# A nanobody against an Enterococcus faecium CAT RNA-binding domain

The starting design was a nanobody (VHH) modelled against a CAT RNA-binding domain-containing protein from Enterococcus faecium. None of these binders was made or tested, so all structures and outcomes are predictions.

Starting nanobody: EVQLVESGGGLVQAGGSLRLSCAASGFQGEIRSFYWYRQAPGKEREWVAAINNDGRIVYADSVKGRFTISRDNSKNTVYLQMNSLKPEDTAVYYCNVRVYQGGNFTELYWGQGTQVTVSS

Target, possibly one domain of the protein: MKIDKILNNNVVISKNGFGEEVVCMGRGLAFQKKIGDEISPEAVQKEFVLRDSFAKNQFQQLMADIPAEEM

Numbering is sequential along each chain, with no antibody scheme. Residues belong to the binder unless assigned to the target.

The nanobody covered two patches. Y35, A50, N52, R56 and V58 surrounded the target's loop residue F18, with Y35 hydrogen-bonded to the backbone of target G17, while R32 and R56 formed salt bridges to target E20. CDR3 ran along a target strand, pairing the backbones of N104, T106 and L108 with target V49, E47 and Q45. Nearby, framework residues Y37, R45 and W110 rested on target P41.

## The target loop and the neighbouring strand

The first variant combined R32K, Y35G and N104L. R32 had paired with target E20, Y35 had held target G17 and F18, and N104 had met target F48, V49 and R51. The result was a predicted loss, and the starting design remained the parent, the best design so far and the base for further edits. K32 kept the salt bridge, but G35 had no stable contact and L104 touched only target F48. Losing the tyrosine ring and the hydrogen bonds at both patches probably contributed.

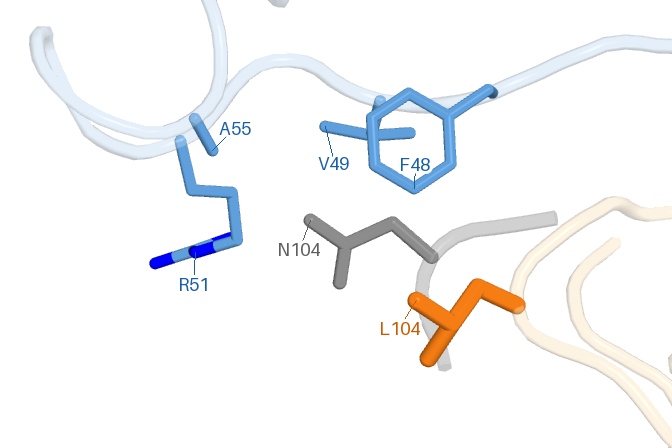
N104L beside target F48, V49, R51 and A55, with the old side chain gray, the new one orange and target residues blue. Only one of the repeated predictions is pictured each time, with dashes for its possible hydrogen bonds; the text counts only contacts that most of the models share.

V58T and F105L changed a valine lying against target F18 and a phenylalanine touching target M25, F48 and F59. The modelled interaction got stronger, and this variant became the parent. T58 kept the packing and added a hydrogen bond to the backbone of target G17, while L105 settled against target K46 and F48. Threonine offers a hydroxyl at about valine's size, which may suit this loop, although neither edit was tried alone.

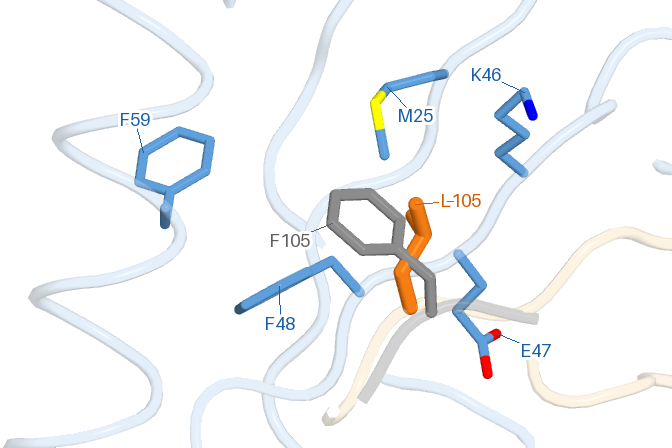
F105L among target M25, K46, E47, F48 and F59.

R56W replaced an arginine contacting target F18 and E20, and G103V a glycine with no lasting contact. Predicted binding was about the same, so the parent stayed. W56 lay against both target residues without a salt bridge, V103 remained free, and Q101 gained a hydrogen bond to target K46. The new contacts may have offset the lost charge pair.

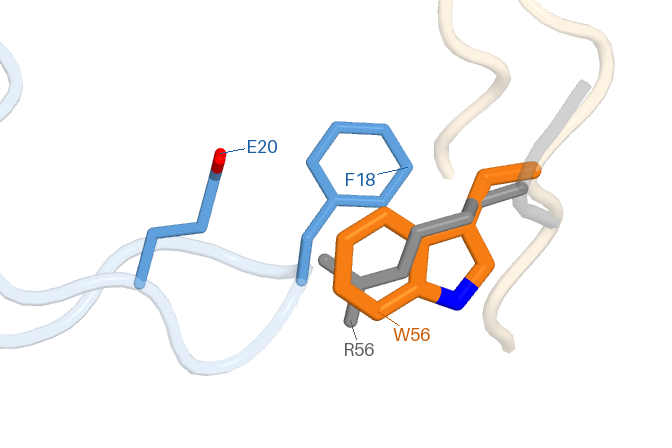
R56W next to target F18 and E20.

R32Q and A50E altered an arginine paired with target E20, close to target R51, and an alanine against target F18. By the model, this variant was far less likely to bind. Q32 only grazed target V49 and R51. E50 still met target F18, but S33 lost that ring and Y35 lost target G17. A carboxylate beside a hydrophobic ring may have disturbed the pocket, compounding the missing salt bridge.

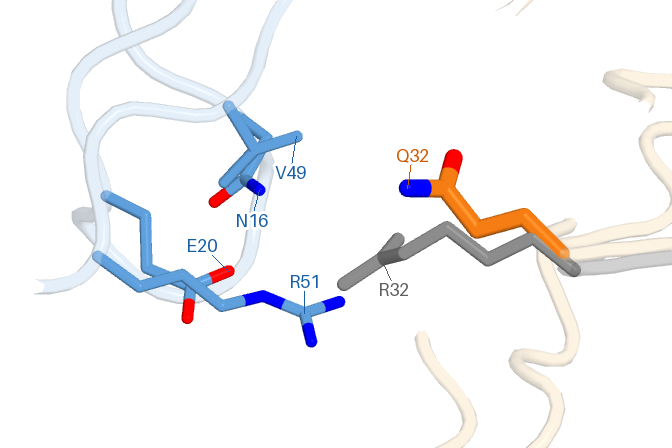
R32Q with target N16, E20, V49 and R51.

Y35M, N52Y and E107G came next. Y35 had held target G17 and F18, N52 had touched the same ring, and E107 had brushed target Q45 and K46. The predicted loss was large. The binder could not be placed reliably, so there were no contacts to explain it.

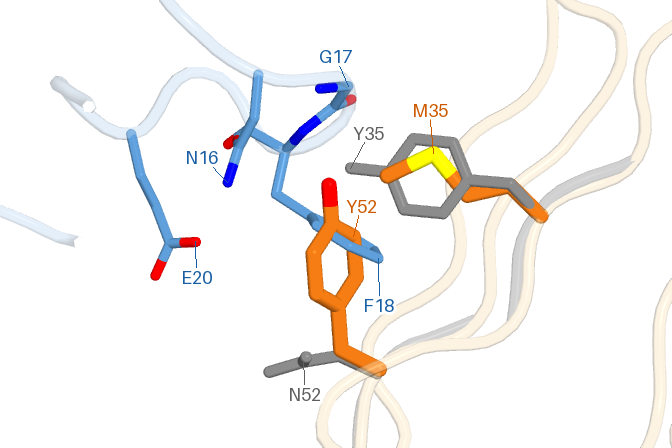
Y35M and N52Y laid onto the parent's pose, near target N16, G17, F18 and E20.

A50L, N52Q and T58P all changed residues lining target F18, with T58 also bonded to target G17. The modelled interaction became much weaker. Each replacement still touched the ring, but S33 did not, and neither Y35 nor P58 bonded to target G17. Proline has no hydrogen-bond donor, and the larger side chains at 50 and 52 may have crowded the loop.

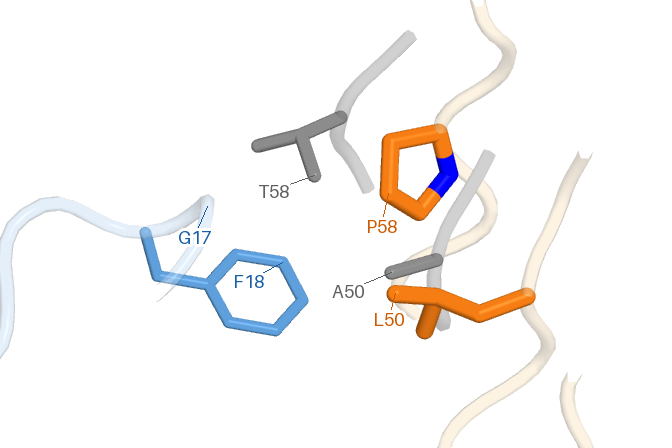
T58P and A50L beside target G17 and F18.

N52T and R56F edited neighbours of target F18, the latter also paired with target E20, while N104W replaced a contact with target F48 and V49. A large predicted loss followed. T52 stayed on the ring, but F56 scarcely reached it. W104 kept its backbone pairing, leaving target F48 and touching target R51 and A55. Poorer cover of both target phenylalanines was a plausible cause.

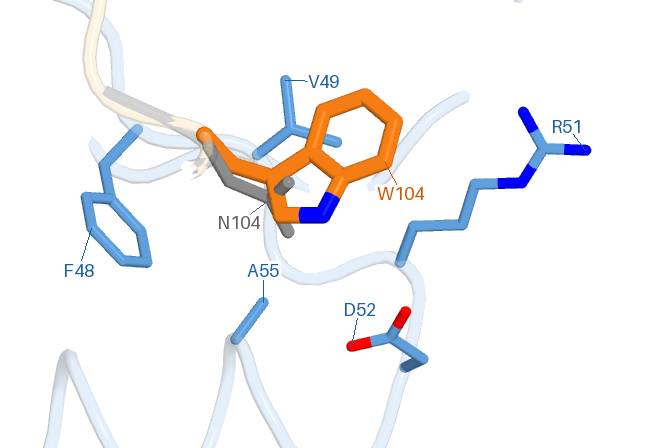
N104W among target F48, V49, R51, D52 and A55.

R32E reversed the charge facing target E20, and Y35L replaced the tyrosine on target G17 and F18. Binding became far less likely, by the model. Neither new residue held a contact, S33 left target F18, and T58 lost its bond to target G17. Glutamate was probably repelled by target E20, and leucine could not supply tyrosine's hydroxyl.

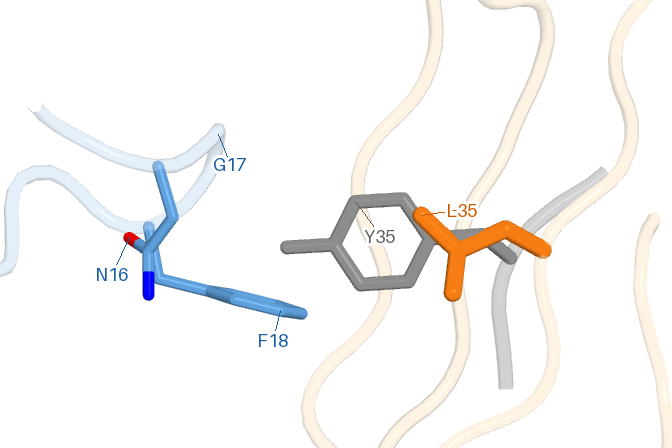
Y35L near target N16, G17 and F18.

## CDR3 side chains and the rim around target F18

R98H, G103P and E107Q all fell in CDR3. R98 had formed a salt bridge with target E47, G103 had no regular partner, and E107 had only skimmed target Q45 and K46. This brought a predicted gain, and the variant became the parent. Q107 bonded to the backbone of target Q45 and lay against target K46, to which Q101 now also bonded. H98 and P103 lightly touched target E47 and R51, respectively. The new hydrogen bonds, perhaps with a loop stiffened by proline, may have outweighed the lost salt bridge, but the edits' effects could not be separated.

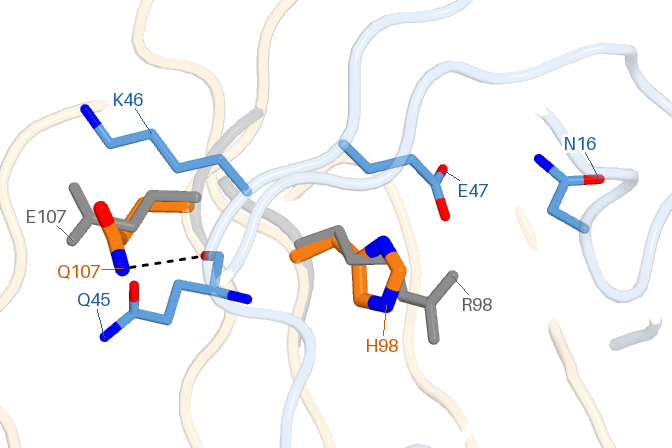
E107Q and R98H with target N16, Q45, K46 and E47.

S33A and Q101I changed a serine against target F18 and the glutamine bonded to target K46. The model showed little difference, and the parent was kept. Both new residues packed against the same partners. Y35 lost target G17 and R56 lost its salt bridge, but new hydrogen bonds, from R56 to the backbone of target F18 and from Q107 to target K46, may have compensated.

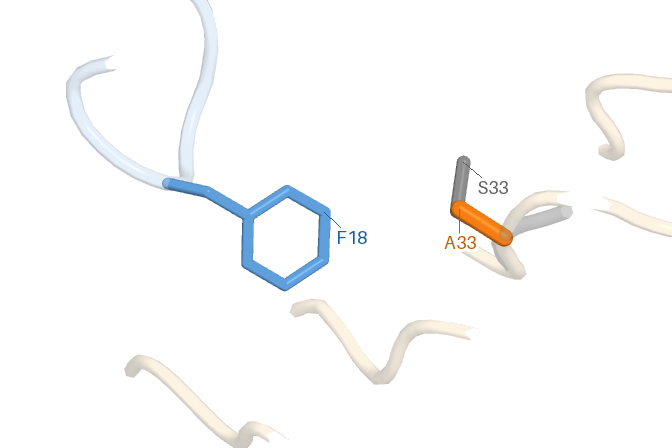
S33A beside target F18.

N52T, T106E and Q107Y altered contacts with target F18, with the backbone of target E47, and with target Q45 and K46, respectively. The modelled interaction weakened sharply. T52 still touched the ring. E106 gained a salt bridge to target R51 but sat near the like charge of target E47, and Y107 lost the bond to target Q45. Repulsion and lost hydrogen bonding were possible causes, as was N52T, which had also appeared in an earlier large loss.

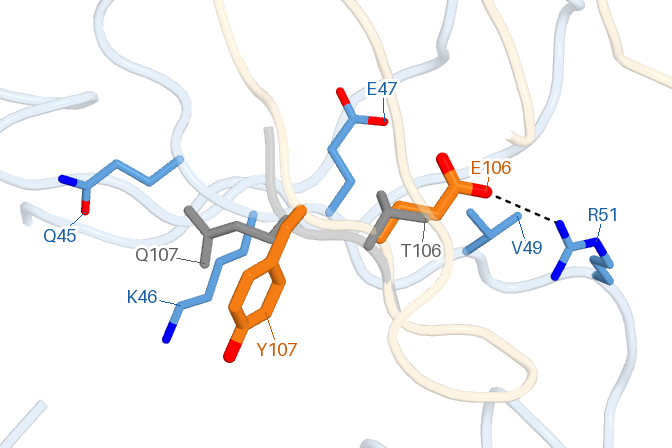
T106E and Q107Y along target Q45, K46, E47, V49 and R51.

N53D and I57R changed residues without stable target contacts, and T106V the threonine bonded to the backbone of target E47. Predicted binding held level, and the edits were not carried forward. D53 and R57 remained uninvolved, while V106 kept the backbone pairing and leaned on target E47. The threonine hydroxyl therefore seemed dispensable.

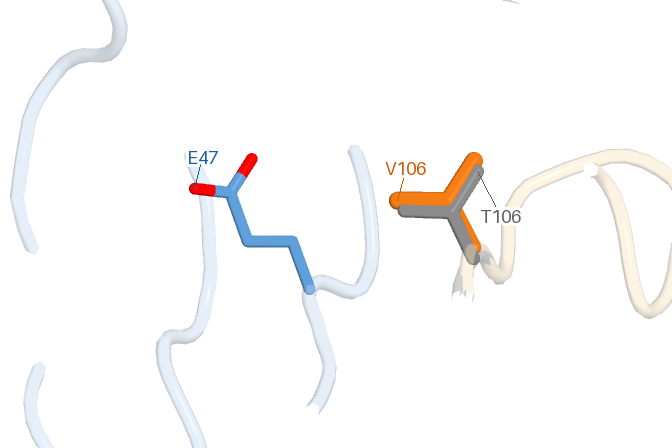
T106V beside target E47.

S33M and T106K replaced the serine on target F18 and the threonine paired with target E47. This variant was much less likely to bind, by the model. K106 gained a salt bridge to target E47 and M33 touched target F18, but Y35 came off both target G17 and F18. The longer methionine may have displaced the tyrosine, at a cost the new charge pair could not cover.

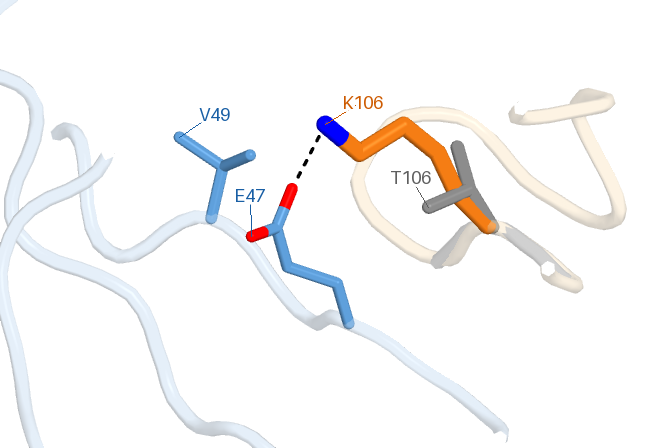
T106K with target E47 and V49.

I51E, N104Y and L105H were made together. I51 had grazed target F18, N104 had contacted target F48, V49, R51 and Q58, and L105 had rested on target K46 and F48. The modelled interaction got weaker. E51 remained peripheral. Y104 kept its backbone pairing but traded hydrogen bonds to target R51 and Q58 for packing against target F54 and A55, and H105 retained only target F48. As before, a bulkier residue at 104 seemed a poor substitute for asparagine.

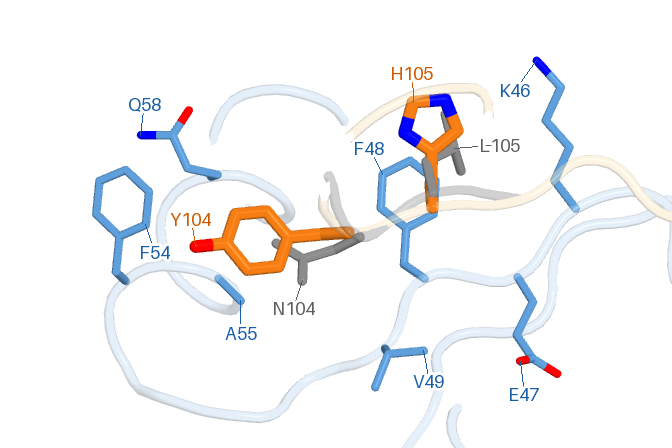
N104Y and L105H near target K46, F48, V49, F54, A55 and Q58.

## Around target Q45, K46 and E47

Q101I and T106V were then combined, replacing side chains that had hydrogen-bonded to target K46 and the backbone of target E47. There was no clear predicted gain or loss, and the parent stood. Both new residues packed against those partners, with the backbone pairing intact. The carbon stretches of lysine and glutamate can probably accommodate such nonpolar neighbours.

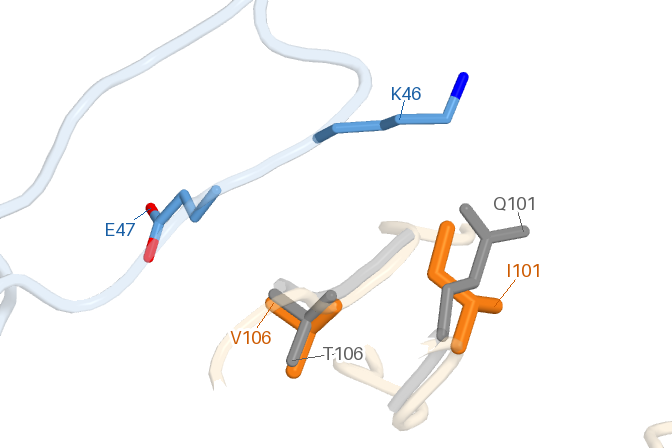
T106V and Q101I beside target K46 and E47.

T106L and Q107R changed the residue paired with target E47 and the glutamine holding target Q45 and K46. Modelled binding was essentially unchanged, leaving the same parent. L106 kept its backbone pairing, and R107 lay against target K46 without bonding to target Q45. Main-chain pairing may have been enough to hold this stretch.

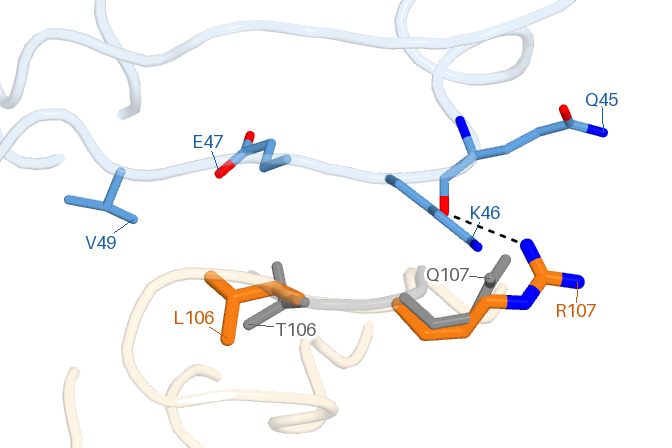
T106L and Q107R along target Q45, K46, E47 and V49.

N52S, R56Y and L108R spanned both patches. N52 and R56 had flanked target F18, R56 had paired with target E20, and L108 had covered target V44, Q45 and K46. The outcome was a predicted loss. S52 and Y56 still met the ring, without the salt bridge. R108 kept its backbone pairing and bonded to the backbone of target P41, but left target K46. Since the salt bridge had been expendable before, poorer packing at 52 or 108 may have mattered more.

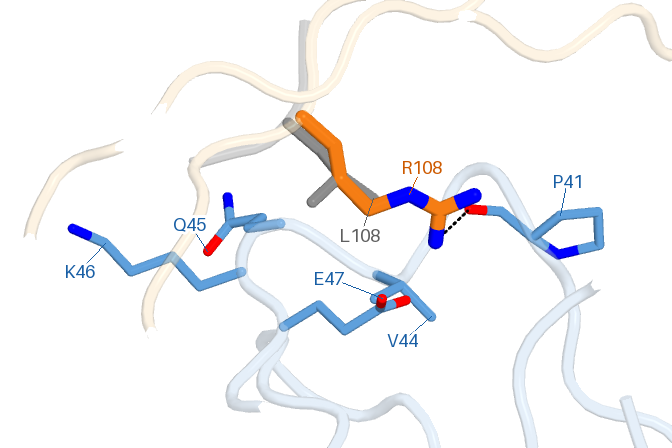
L108R among target P41, V44, Q45, K46 and E47.

A50W, Q101W and Q107D replaced the alanine against target F18 and the glutamines bonded to target K46 and Q45, respectively. Predicted binding fell steeply. D107 formed a salt bridge with target K46, which W101 hardly reached. W50 touched target F18, but S33 lost that contact and Y35 lost target G17. The same pattern had accompanied glutamate and leucine at 50, suggesting little spare room there.

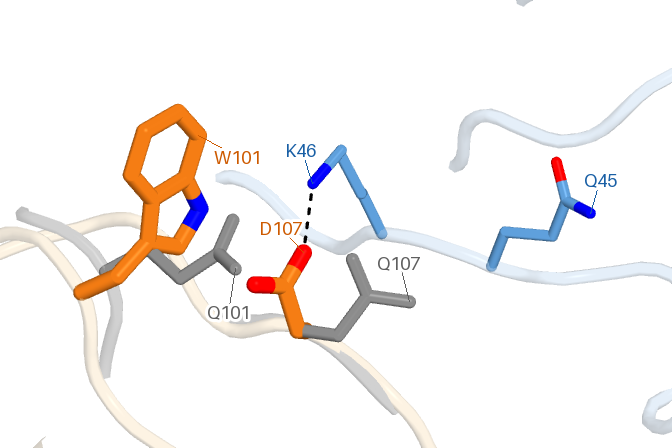
Q107D and Q101W beside target Q45 and K46.

## The whole interface

The best design overall carried V58T, R98H, G103P, F105L and E107Q. By the model it was more likely to bind than the start, and its interface was predicted with confidence.

Final nanobody: EVQLVESGGGLVQAGGSLRLSCAASGFQGEIRSFYWYRQAPGKEREWVAAINNDGRITYADSVKGRFTISRDNSKNTVYLQMNSLKPEDTAVYYCNVHVYQGPNLTQLYWGQGTQVTVSS

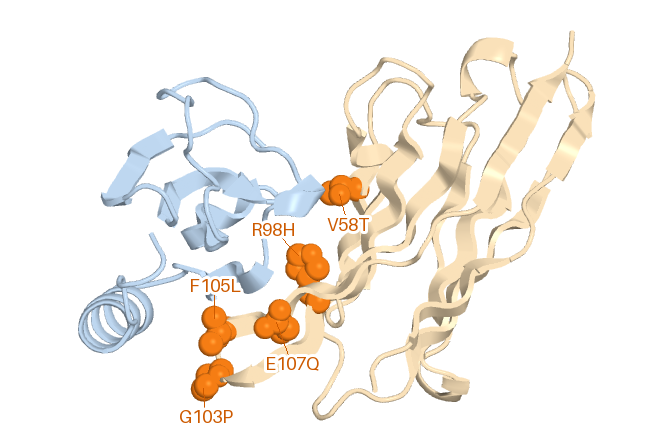
The final complex, with the target pale blue, the binder pale orange and side chains that differ from the start as orange spheres.

The predictions favored a close-fitting pocket around target F18: tyrosine at 35, small residues at 33 and 50, asparagine at 52, and threonine at 58 to reach the backbone of target G17. They also favored keeping R32 opposite target E20, whereas the salt bridge from R56 could be spared.

Along the target strand, they favored backbone pairing through 104, 106 and 108, with asparagine at 104, leucine at 105 and 108, and glutamine at 107. Isoleucine at 101, valine or leucine at 106 and arginine at 107 were tolerated.

Because edits always came in groups, the cautions are inferences. The predictions argued against replacing Y35, N52 or N104, enlarging 33 or 50, and placing a charge at 106. New salt bridges along the strand did not rescue variants whose hold on the target loop had loosened.